# Paired mutations in a minibinder modelled against acetylserotonin O-methyltransferase

The target was an acetylserotonin O-methyltransferase from Hexacorallia, or possibly one domain of it. Its site comprised a largely hydrophobic helical stretch, a neighbouring histidine-containing segment, and loop and strand residues that included glycines and aspartates.

Target sequence: MRGKVKLFAPIFMSSFDLSRFQRMCDLGGGTGNVAYAACMAYPNMKITVLDLPSVVQNAPHFRPSIHECPNQHNVTFVAGDFFEPTLPAADLYVLTHILHLFTDDKVDTLLANIFANLPSGGGVLIGEVLLYDDKLGPLYSQYMSLVMLLAFDGRERSGLEYKQLLEKHGFKDVQWKYTHTNSLDAVLAIKP

Starting binder, a 64-residue minibinder: MRKLRQIKDPRKRQYKAYELGSKGWPYFQDKYKEKGDNVTLAEIRDFLIDFFERVDNGEYDFDL

The predicted pose of the binder on its target:
Amino acid sequence: MRGKVKLFAPIFMSSFDLSRFQRMCDLGGGTGNVAYAACMAYPNMKITVLDLPSVVQNAPHFRPSIHECPNQHNVTFVAGDFFEPTLPAADLYVLTHILHLFTDDKVDTLLANIFANLPSGGGVLIGEVLLYDDKLGPLYSQYMSLVMLLAFDGRERSGLEYKQLLEKHGFKDVQWKYTHTNSLDAVLAIKP
Amino acid sequence: MRKLRQIKDPRKRQYKAYELGSKGWPYFQDKYKEKGDNVTLAEIRDFLIDFFERVDNGEYDFDL
């Protein structure tokens, strides 16, 4: 997963125009693959990666060279728990390979926290393997949904399911794109 | 699937689940190449149960 996210993070970051956002928080962002891709794509964006203490302690070992990411000083790692109501301040929260791990109740808690912490006009960007809306394809997404079911109580979702879920929590303008990466399709939604 | 579920850290289990799922995908594709998109959810489930049991039994080079 870490290797695949590094390869596909630039594609994920180019799925939508994120130039309207000034401060990103990558919830469960691991060693920073998505955050550094965002840093490279959006030089003026400030990025916070929130993860567990043990993950944050290891993050310096994965830092790109200054040639790869000249603006990496804009990336900060913070230890914390994203199920707590207070999140690091941001106008864009990012979740990659997070929501498919959890039961519907925990997903609802996380999305409510994100919504409460966002300013008006802020957004949430989700990276997951998306099912087609009829849930009959792509076959790889069905396969991985069953992997998550067998390993956890989680599942993959269609773009329409994410739309319904995000609208339930007050988000609007829900958009999604298939990136053809088999890893990081993209969903973007806005807090009114 | 037994060994995978014994991983207590949910992020570590997630990484391993994706890794093993991805490693199983070519075997799944080869087994069902003639059916293509006509493969049923039950066939996918049965394949994965068998695949993860074989992983648990050490039948592949993969580290768990």
């Amino acid at each position: 997963m870490r290797g695949k996210v590094k390869l596909f993070a630039p594609i994920f970051m180019s799925s939508f125009d994120l130039s309207r956002f000034q401060r990103m928080c990558d919830l469960g962002g691991g060693t920073g693959n998505v955050a550094y891709a965002a840093c490279m794509a959006y030089p003026n964006m400030k990025i916070t990666v929130l993860d567990l203490p043990s993950v944050v302690q290891n993050a310096p070992h994965f830092r790109p060279s200054i040639h790869e990411c000249p603006n990496q000083h804009n990336v900060t790692f913070v230890a914390g728990d994203f199920f707590e109501p207070t999140l690091p301040a941001a106008d864009l929260y990012v979740l990659t390979h997070i929501l498919h791990l959890f039961t519907d109740d925990k997903v609802d808690t996380l999305l409510a926290n994100i919504f409460a912490n966002l300013p008006s006009g802020g957004g949430v960007l989700i990276g997951e393997v998306l099912l087609y809306d009829d849930k009959l394809g792509p076959l790889y997404s069905q396969y991985m949904s069953l992997v998550m079911l067998l390993a956890f109580d989680g599942r993959e979702r269609s773009g329409l399911e994410y739309k319904q879920l995000l609208e339930k929590h007050g988000f609007k303008d829900v958009q999604w794109k298939y990136t053809h990466t088999n890893s990081l399709d993209a969903v973007l939604a806005i807090k009114p | 699937m037994r060994k995978l579920r014994q991983i207590k850290d949910p992020r570590k289990r997630q990484y391993k689940a994706y890794e093993l799922g991805s490693k199983g995908w070519p075997y799944f594709q080869d087994k069902y190449k003639e059916k293509g998109d006509n493969v049923t959810l039950a066939e996918i489930r049965d394949f994965l149960i068998d695949f993860f049991e074989r992983v648990d039994n050490g039948e592949y080079d993969f580290d768990l």

Nothing was measured in the laboratory, and all structures and outcomes were computed. Each candidate carried two binder mutations and was compared with the parent sequence, meaning the best design up to that point.

## 1. Positions 6 and 23

Glutamine 6 to glutamate, in the binder's first helix, was paired with lysine 23 to arginine, in its second. The starting design had no reliable placement on the target, so neither original residue had assignable contacts.

This candidate was expected to bind more tightly and became the parent sequence. Neither Glu6 nor Arg23 touched the target consistently, so direct contacts did not explain the gain.

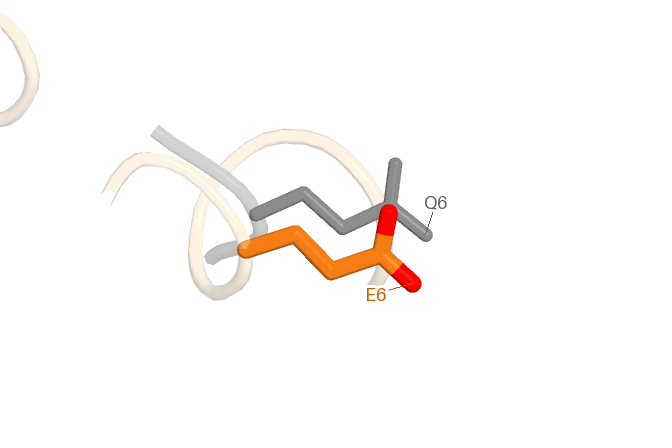
Glutamine 6 to glutamate, with no target residue near enough to draw; close-ups show old side chains in gray, new ones in orange and target residues in blue. In every panel, a dashed line is a polar contact in that particular model; the text goes by what most predictions agree on, which may be fewer bonds.

## 2. Positions 14 and 44

Glutamine 14 to leucine accompanied isoleucine 44 to leucine. Gln14 had hydrogen-bonded to the target's His97 backbone and rested against its Leu101 and Phe152. Ile44, in the third helix, had contacted target Gln142, Tyr143 and Leu146.

When these mutations were made, predicted binding went down, and the binder's position became uncertain. Leucine lacks glutamine's hydrogen-bonding amide, a plausible cost, although altered branching at position 44 could also have mattered.

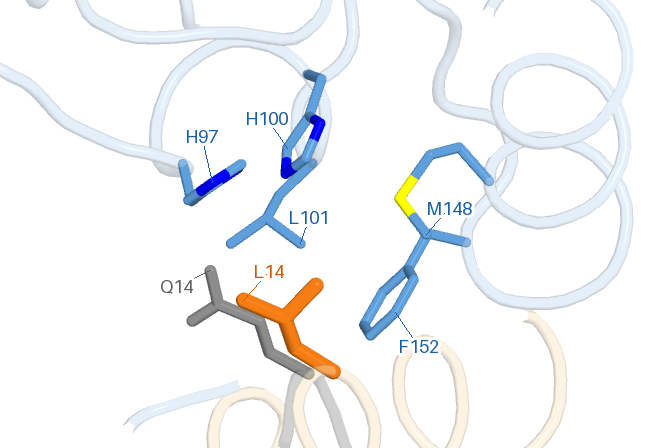
Glutamine 14 to leucine, with target His97, His100, Leu101, Met148 and Phe152.

## 3. Positions 14 and 48

Glutamine 14 to lysine was combined with leucine 48 to isoleucine. Gln14 had bonded to the target's His97 backbone, while Leu48, in the third helix, had nestled among target Tyr143, Leu146, Val147 and Leu150.

The pair's effect was to reduce predicted binding, and no dependable complex emerged. Lysine may have brought an unwelcome charge beside hydrophobic residues, and the beta-branched isoleucine may have fitted its patch less well.

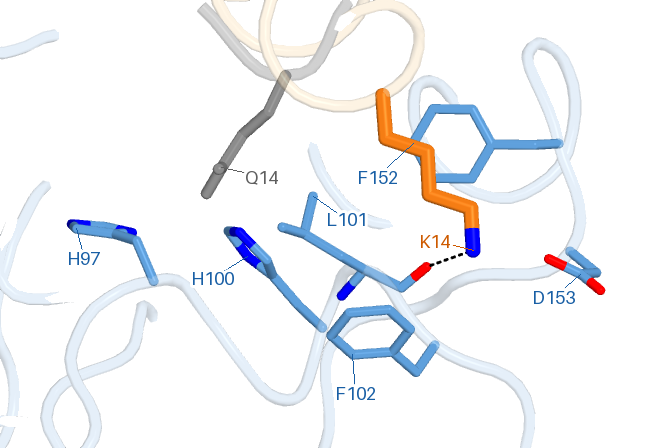
Glutamine 14 to lysine, with target His97, His100, Leu101, Phe102, Phe152 and Asp153.

## 4. Positions 1 and 5

The mutations were methionine 1 to phenylalanine and arginine 5 to phenylalanine. The binder's terminal Met1 had lain against target Leu150. Arg5 had hydrogen-bonded to that residue's backbone and formed a salt bridge with target Asp153.

The modelled interface was less stable. Phe1 still touched target Leu150, while Phe5 met target Ala151. Binder Ala17 gained contact with target Phe152, but binder Arg13 lost it, and both Arg13 and Gln14 lost their hydrogen bonds to the target backbone. The added hydrophobic contact apparently did not repay the polar losses.

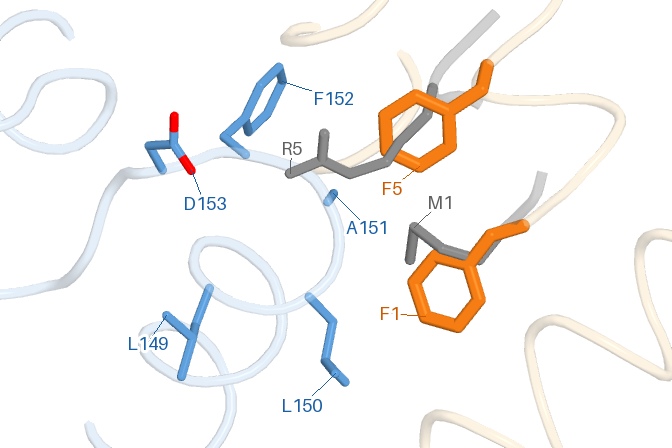
Arginine 5 to phenylalanine and methionine 1 to phenylalanine, with target Leu149, Leu150, Ala151, Phe152 and Asp153.

## 5. Positions 14 and 48

Glutamine 14 to lysine was paired with leucine 48 to tryptophan. The original residues had contacted, respectively, the target's His97 region and its hydrophobic patch around Val147.

The result was much poorer predicted binding, with no credible placement. Candidate 3 also carried Lys14, so the steeper decline pointed to Trp48, whose indole was probably too bulky for the space leucine had filled.

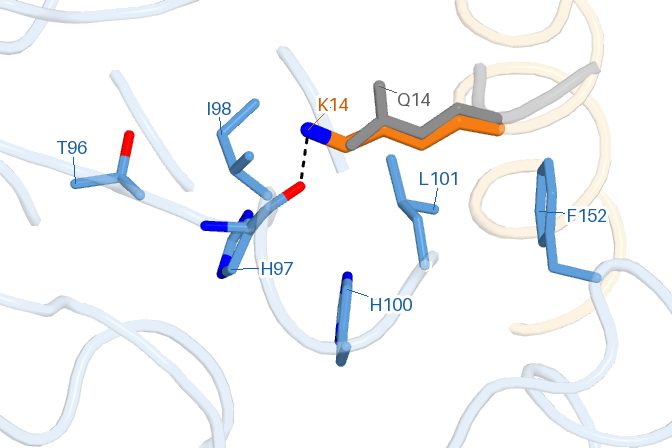
Glutamine 14 to lysine, with target Thr96, His97, Ile98, His100, Leu101 and Phe152.

## 6. Positions 18 and 48

Tyrosine 18 to arginine accompanied leucine 48 to arginine. Tyr18, in the second helix, had lain against target His97, His100 and Met144, and Leu48 against the target's hydrophobic patch.

Applied to the parent sequence, the pair strongly disfavored binding in the prediction, and the complex was left undefined. Burying charge at either largely nonpolar contact would plausibly have been costly.

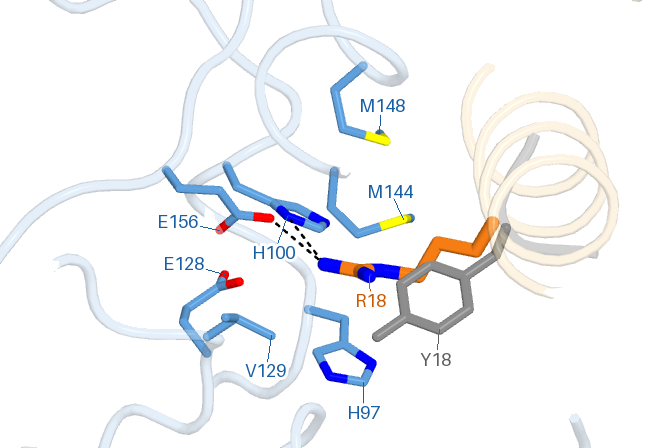
Tyrosine 18 to arginine, with target His97, His100, Glu128, Val129, Met144, Met148 and Glu156.

## 7. Positions 14 and 25

Glutamine 14 to serine was combined with tryptophan 25 to glutamine. Gln14 had reached the target's His97 backbone. Trp25, in the second helix, had covered target Leu139, Tyr140 and Tyr143, with its backbone hydrogen-bonded to Tyr143.

This candidate was expected to bind more weakly and could not be positioned reliably. Serine was probably too short to replace Gln14, and Gln25 lacked the broad ring surface suited to the target's tyrosines.

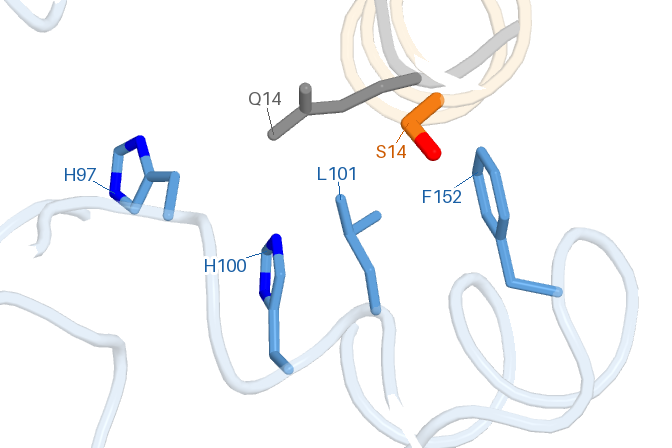
Glutamine 14 to serine, laid onto the earlier design's pose, with target His97, His100, Leu101 and Phe152.

## 8. Positions 13 and 24

Arginine 13 to tryptophan and glycine 24 to tyrosine both lay in the second helix. Arg13 had hydrogen-bonded to the target's Ala151 backbone and leaned on its Phe152. Gly24 had only grazed target Tyr143.

With these mutations, predicted binding fell, and the binding geometry was unresolved. Loss of arginine's hydrogen bond or crowding by the new rings could have been responsible.

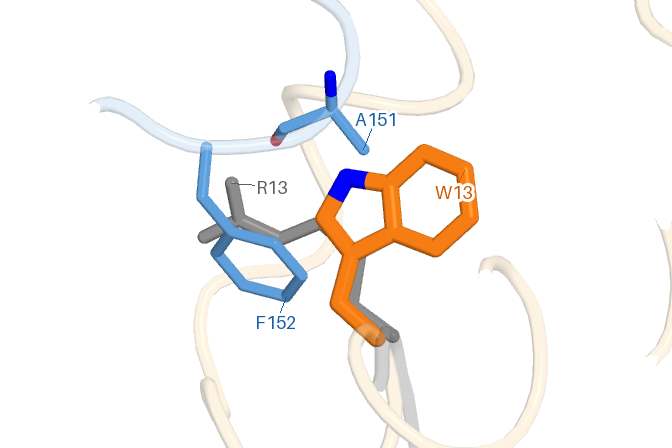
Arginine 13 to tryptophan, with target Ala151 and Phe152.

## 9. Positions 17 and 47

Alanine 17 to tyrosine was paired with phenylalanine 47 to aspartate. Ala17 had brushed target Val147, Ala151 and Phe152, while Phe47, in the third helix, had rested on target Tyr143.

Their joint effect was to lower predicted binding, leaving no trustworthy arrangement. Tyrosine may have overfilled a narrow gap, and aspartate would have replaced an aromatic contact with a charge.

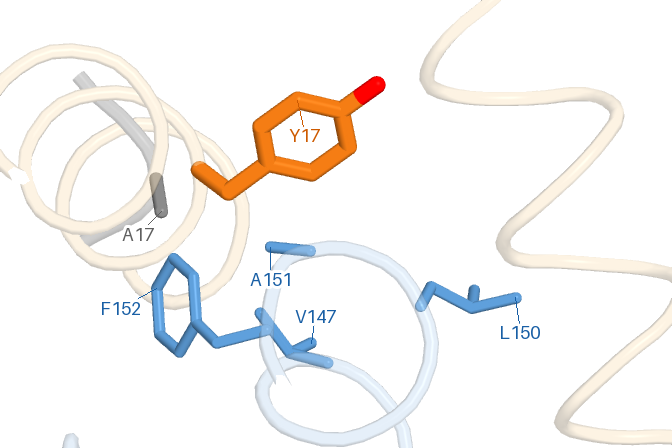
Alanine 17 to tyrosine, with target Val147, Leu150, Ala151 and Phe152.

## 10. Positions 11 and 18

The mutations were arginine 11 to phenylalanine and tyrosine 18 to phenylalanine. Arg11, early in the second helix, had formed a salt bridge with target Asp51. Tyr18 had contacted target His97, His100 and Met144.

The modelled interface was about as stable as before, and the parent sequence was retained. Phe11 met target Phe82 and Ile98, while Phe18 met target Met1, His97 and Met144. This packing may have offset the loss of the Arg11 and Arg5 salt bridges and of Arg13's hydrogen bond.

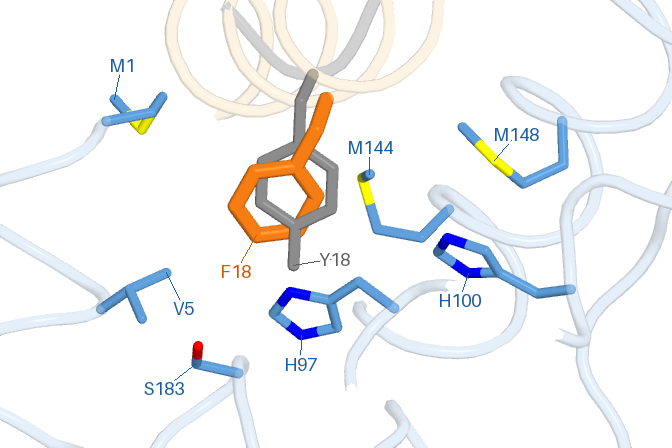
Tyrosine 18 to phenylalanine, with target Met1, Val5, His97, His100, Met144, Met148 and Ser183.

## 11. Positions 21 and 33

Glycine 21 to alanine accompanied lysine 33 to proline. The backbone of Gly21, in the second helix, had hydrogen-bonded to target Tyr143. Lys33, in a loop, had made no lasting target contact.

The result was greatly improved predicted binding, and this candidate became the parent sequence. Ala21 kept the hydrogen bond and added contacts with target Met144 and Val147, while binder Arg5 gained a bond to the target's Leu149 backbone. Pro33 had no persistent partner. The alanine methyl plausibly filled a small hollow and steadied the helix, and proline may have stiffened the loop, but their contributions were not separated.

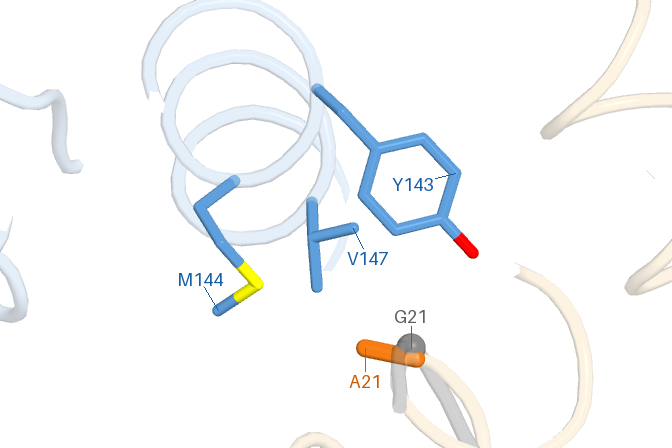
Glycine 21 to alanine, with target Tyr143, Met144 and Val147.

## 12. Positions 11 and 18

Arginine 11 to valine was combined with tyrosine 18 to phenylalanine. In the updated parent sequence, Arg11 had engaged the target's Asp51, Leu52 and Gly28 backbone. Tyr18 had hydrogen-bonded to target His100 and the His97 backbone, amid target Met1, Met144 and Met148.

Applied here, the pair strongly disfavored predicted binding. Val11 touched only target Val55, and Phe18 kept its packing without the hydrogen bonds. Binder Gln14 gained a bond to target His100, while binder Phe52 left target Leu150. Unlike in candidate 10, Tyr18 had hydrogen bonds to lose, and valine offered less compensating surface than phenylalanine; either difference could have explained the contrast.

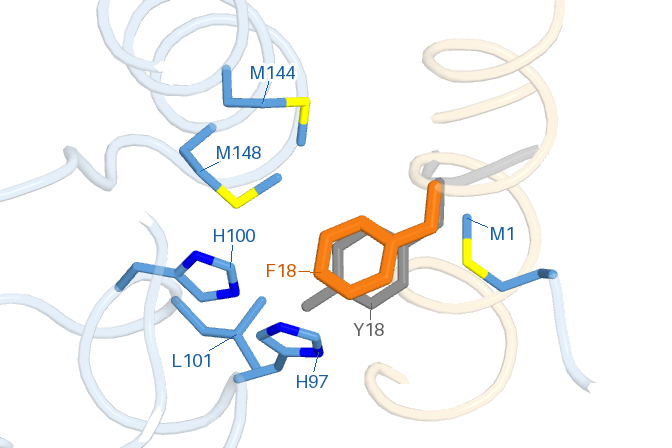
Tyrosine 18 to phenylalanine, with target Met1, His97, His100, Leu101, Met144 and Met148.

## 13. Positions 10 and 48

Proline 10 to glutamine was paired with leucine 48 to methionine. Pro10, near the start of the second helix, had skimmed target Phe152. Leu48 had contacted target Tyr143, Leu146, Val147 and Leu150.

This candidate was expected to bind less tightly. Gln10 remained marginal, and Met48 lost target Leu146. Although binder Arg5 gained contact with target Ala151, binder Leu41 and Ile49 lost target Gln142 and Leu150, respectively, suggesting a less snugly seated third helix.

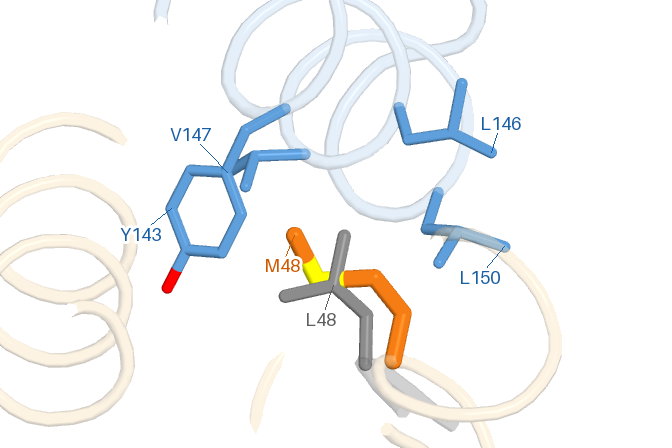
Leucine 48 to methionine, with target Tyr143, Leu146, Val147 and Leu150.

## 14. Positions 4 and 17

The mutations were leucine 4 to lysine and alanine 17 to glutamate. Leu4, in the first helix, had rested on target Ala151, and Ala17 had lightly touched target Val147, Ala151 and Phe152.

When both were introduced, predicted binding dropped. Lys4 made no stable contact, while Glu17 pressed against target Ala151 and Phe152. Binder Arg11 traded target Asp51 and Gly28 for Asp81, Arg5 lost its bond to target Leu149, and Pro10 settled against target Phe102 and Phe152. Charges beside this nonpolar surface may have shifted the binder.

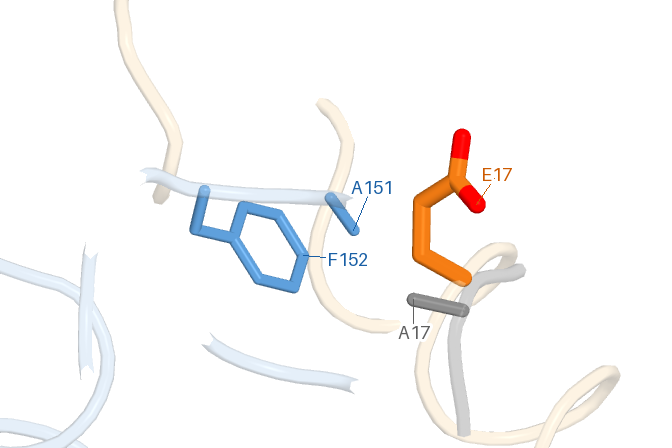
Alanine 17 to glutamate, with target Ala151 and Phe152.

## 15. Positions 13 and 20

Arginine 13 to phenylalanine accompanied leucine 20 to tryptophan. Arg13 had engaged the target's Ala151 backbone and Phe152, whereas Leu20 had scarcely reached target Tyr143.

Their effect was to reduce predicted binding sharply. Phe13 still met target Phe152 but could not supply the hydrogen bond, Trp20 found no regular partner, and binder Phe52 lost target Leu150. As in candidate 8, an aromatic ring appeared to be a poor substitute for Arg13, though this was not tested alone.

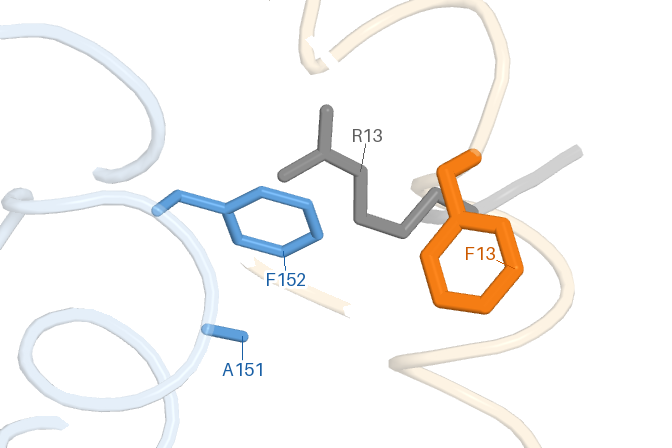
Arginine 13 to phenylalanine, with target Ala151 and Phe152.

## 16. Positions 44 and 47

Isoleucine 44 to valine was combined with phenylalanine 47 to leucine. Both original residues had contacted target Tyr143, and Ile44 had also reached target Gln142 and Leu146.

The modelled interface was far less stable. Val44 lost target Gln142, and Leu47 no longer held any contact. Binder Ala21 exchanged packing on target Met144 for Tyr143, Ile49 left target Leu150, and Arg5 gained target Ala151. The smaller side chains probably left the surface around Tyr143 underfilled.

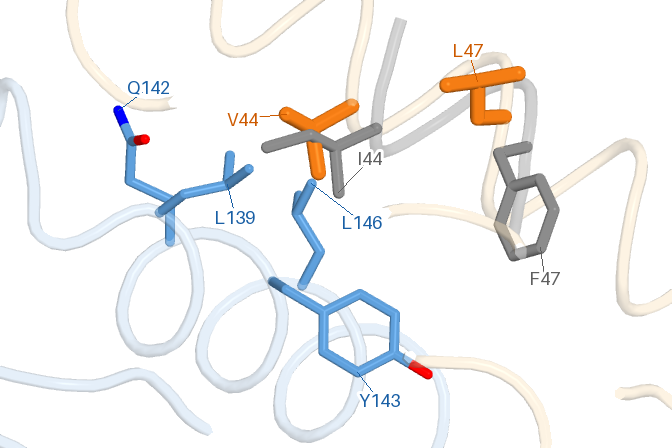
Isoleucine 44 to valine and phenylalanine 47 to leucine, with target Leu139, Gln142, Tyr143 and Leu146.

## The final design and the target's preferences

Candidate 11 was the best overall, with a confidently modelled interface and much stronger predicted binding than the start. It carried Glu6, Ala21, Arg23 and Pro33.

Final sequence: MRKLREIKDPRKRQYKAYELASRGWPYFQDKYPEKGDNVTLAEIRDFLIDFFERVDNGEYDFDL

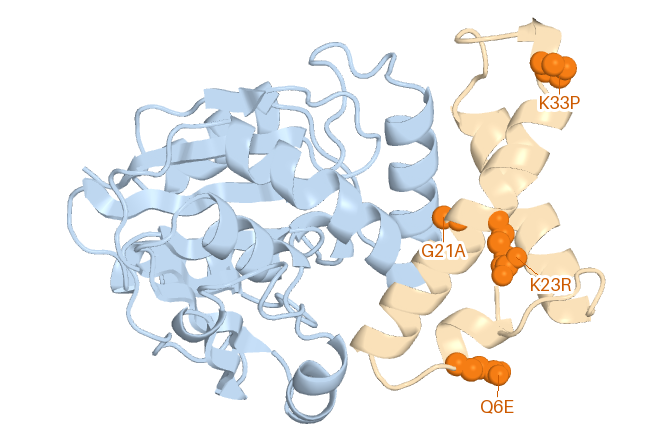
The final complex, with the target pale blue, the binder pale orange and the side chains that differ from the start as orange spheres.

The predictions favored close hydrophobic coverage of the target from Leu139 to Leu150. Binder Trp25, Phe28 and Phe47 supplied aromatic rings around target Tyr143, with Ile44 and Leu48 providing well-fitted aliphatic side chains alongside. Small alanines suited binder positions 17 and 21.

Around this core, the predictions favored polar groups that reached specific partners. Binder Arg5 paired with target Asp153, and Arg11 with target Asp51, although a candidate with Phe11 was tolerated in an earlier parent. Binder Arg13 bonded to the target's Ala151 backbone, Gln14 to its His97 backbone, and Tyr18 to both His97 and His100.

Because mutations came in pairs, these individual preferences remained inferences. The predictions generally argued against placing charge on the nonpolar surface, adding bulk at binder positions 17 or 48, shrinking the residues around target Tyr143, and giving up hydrogen bonds to the target backbone.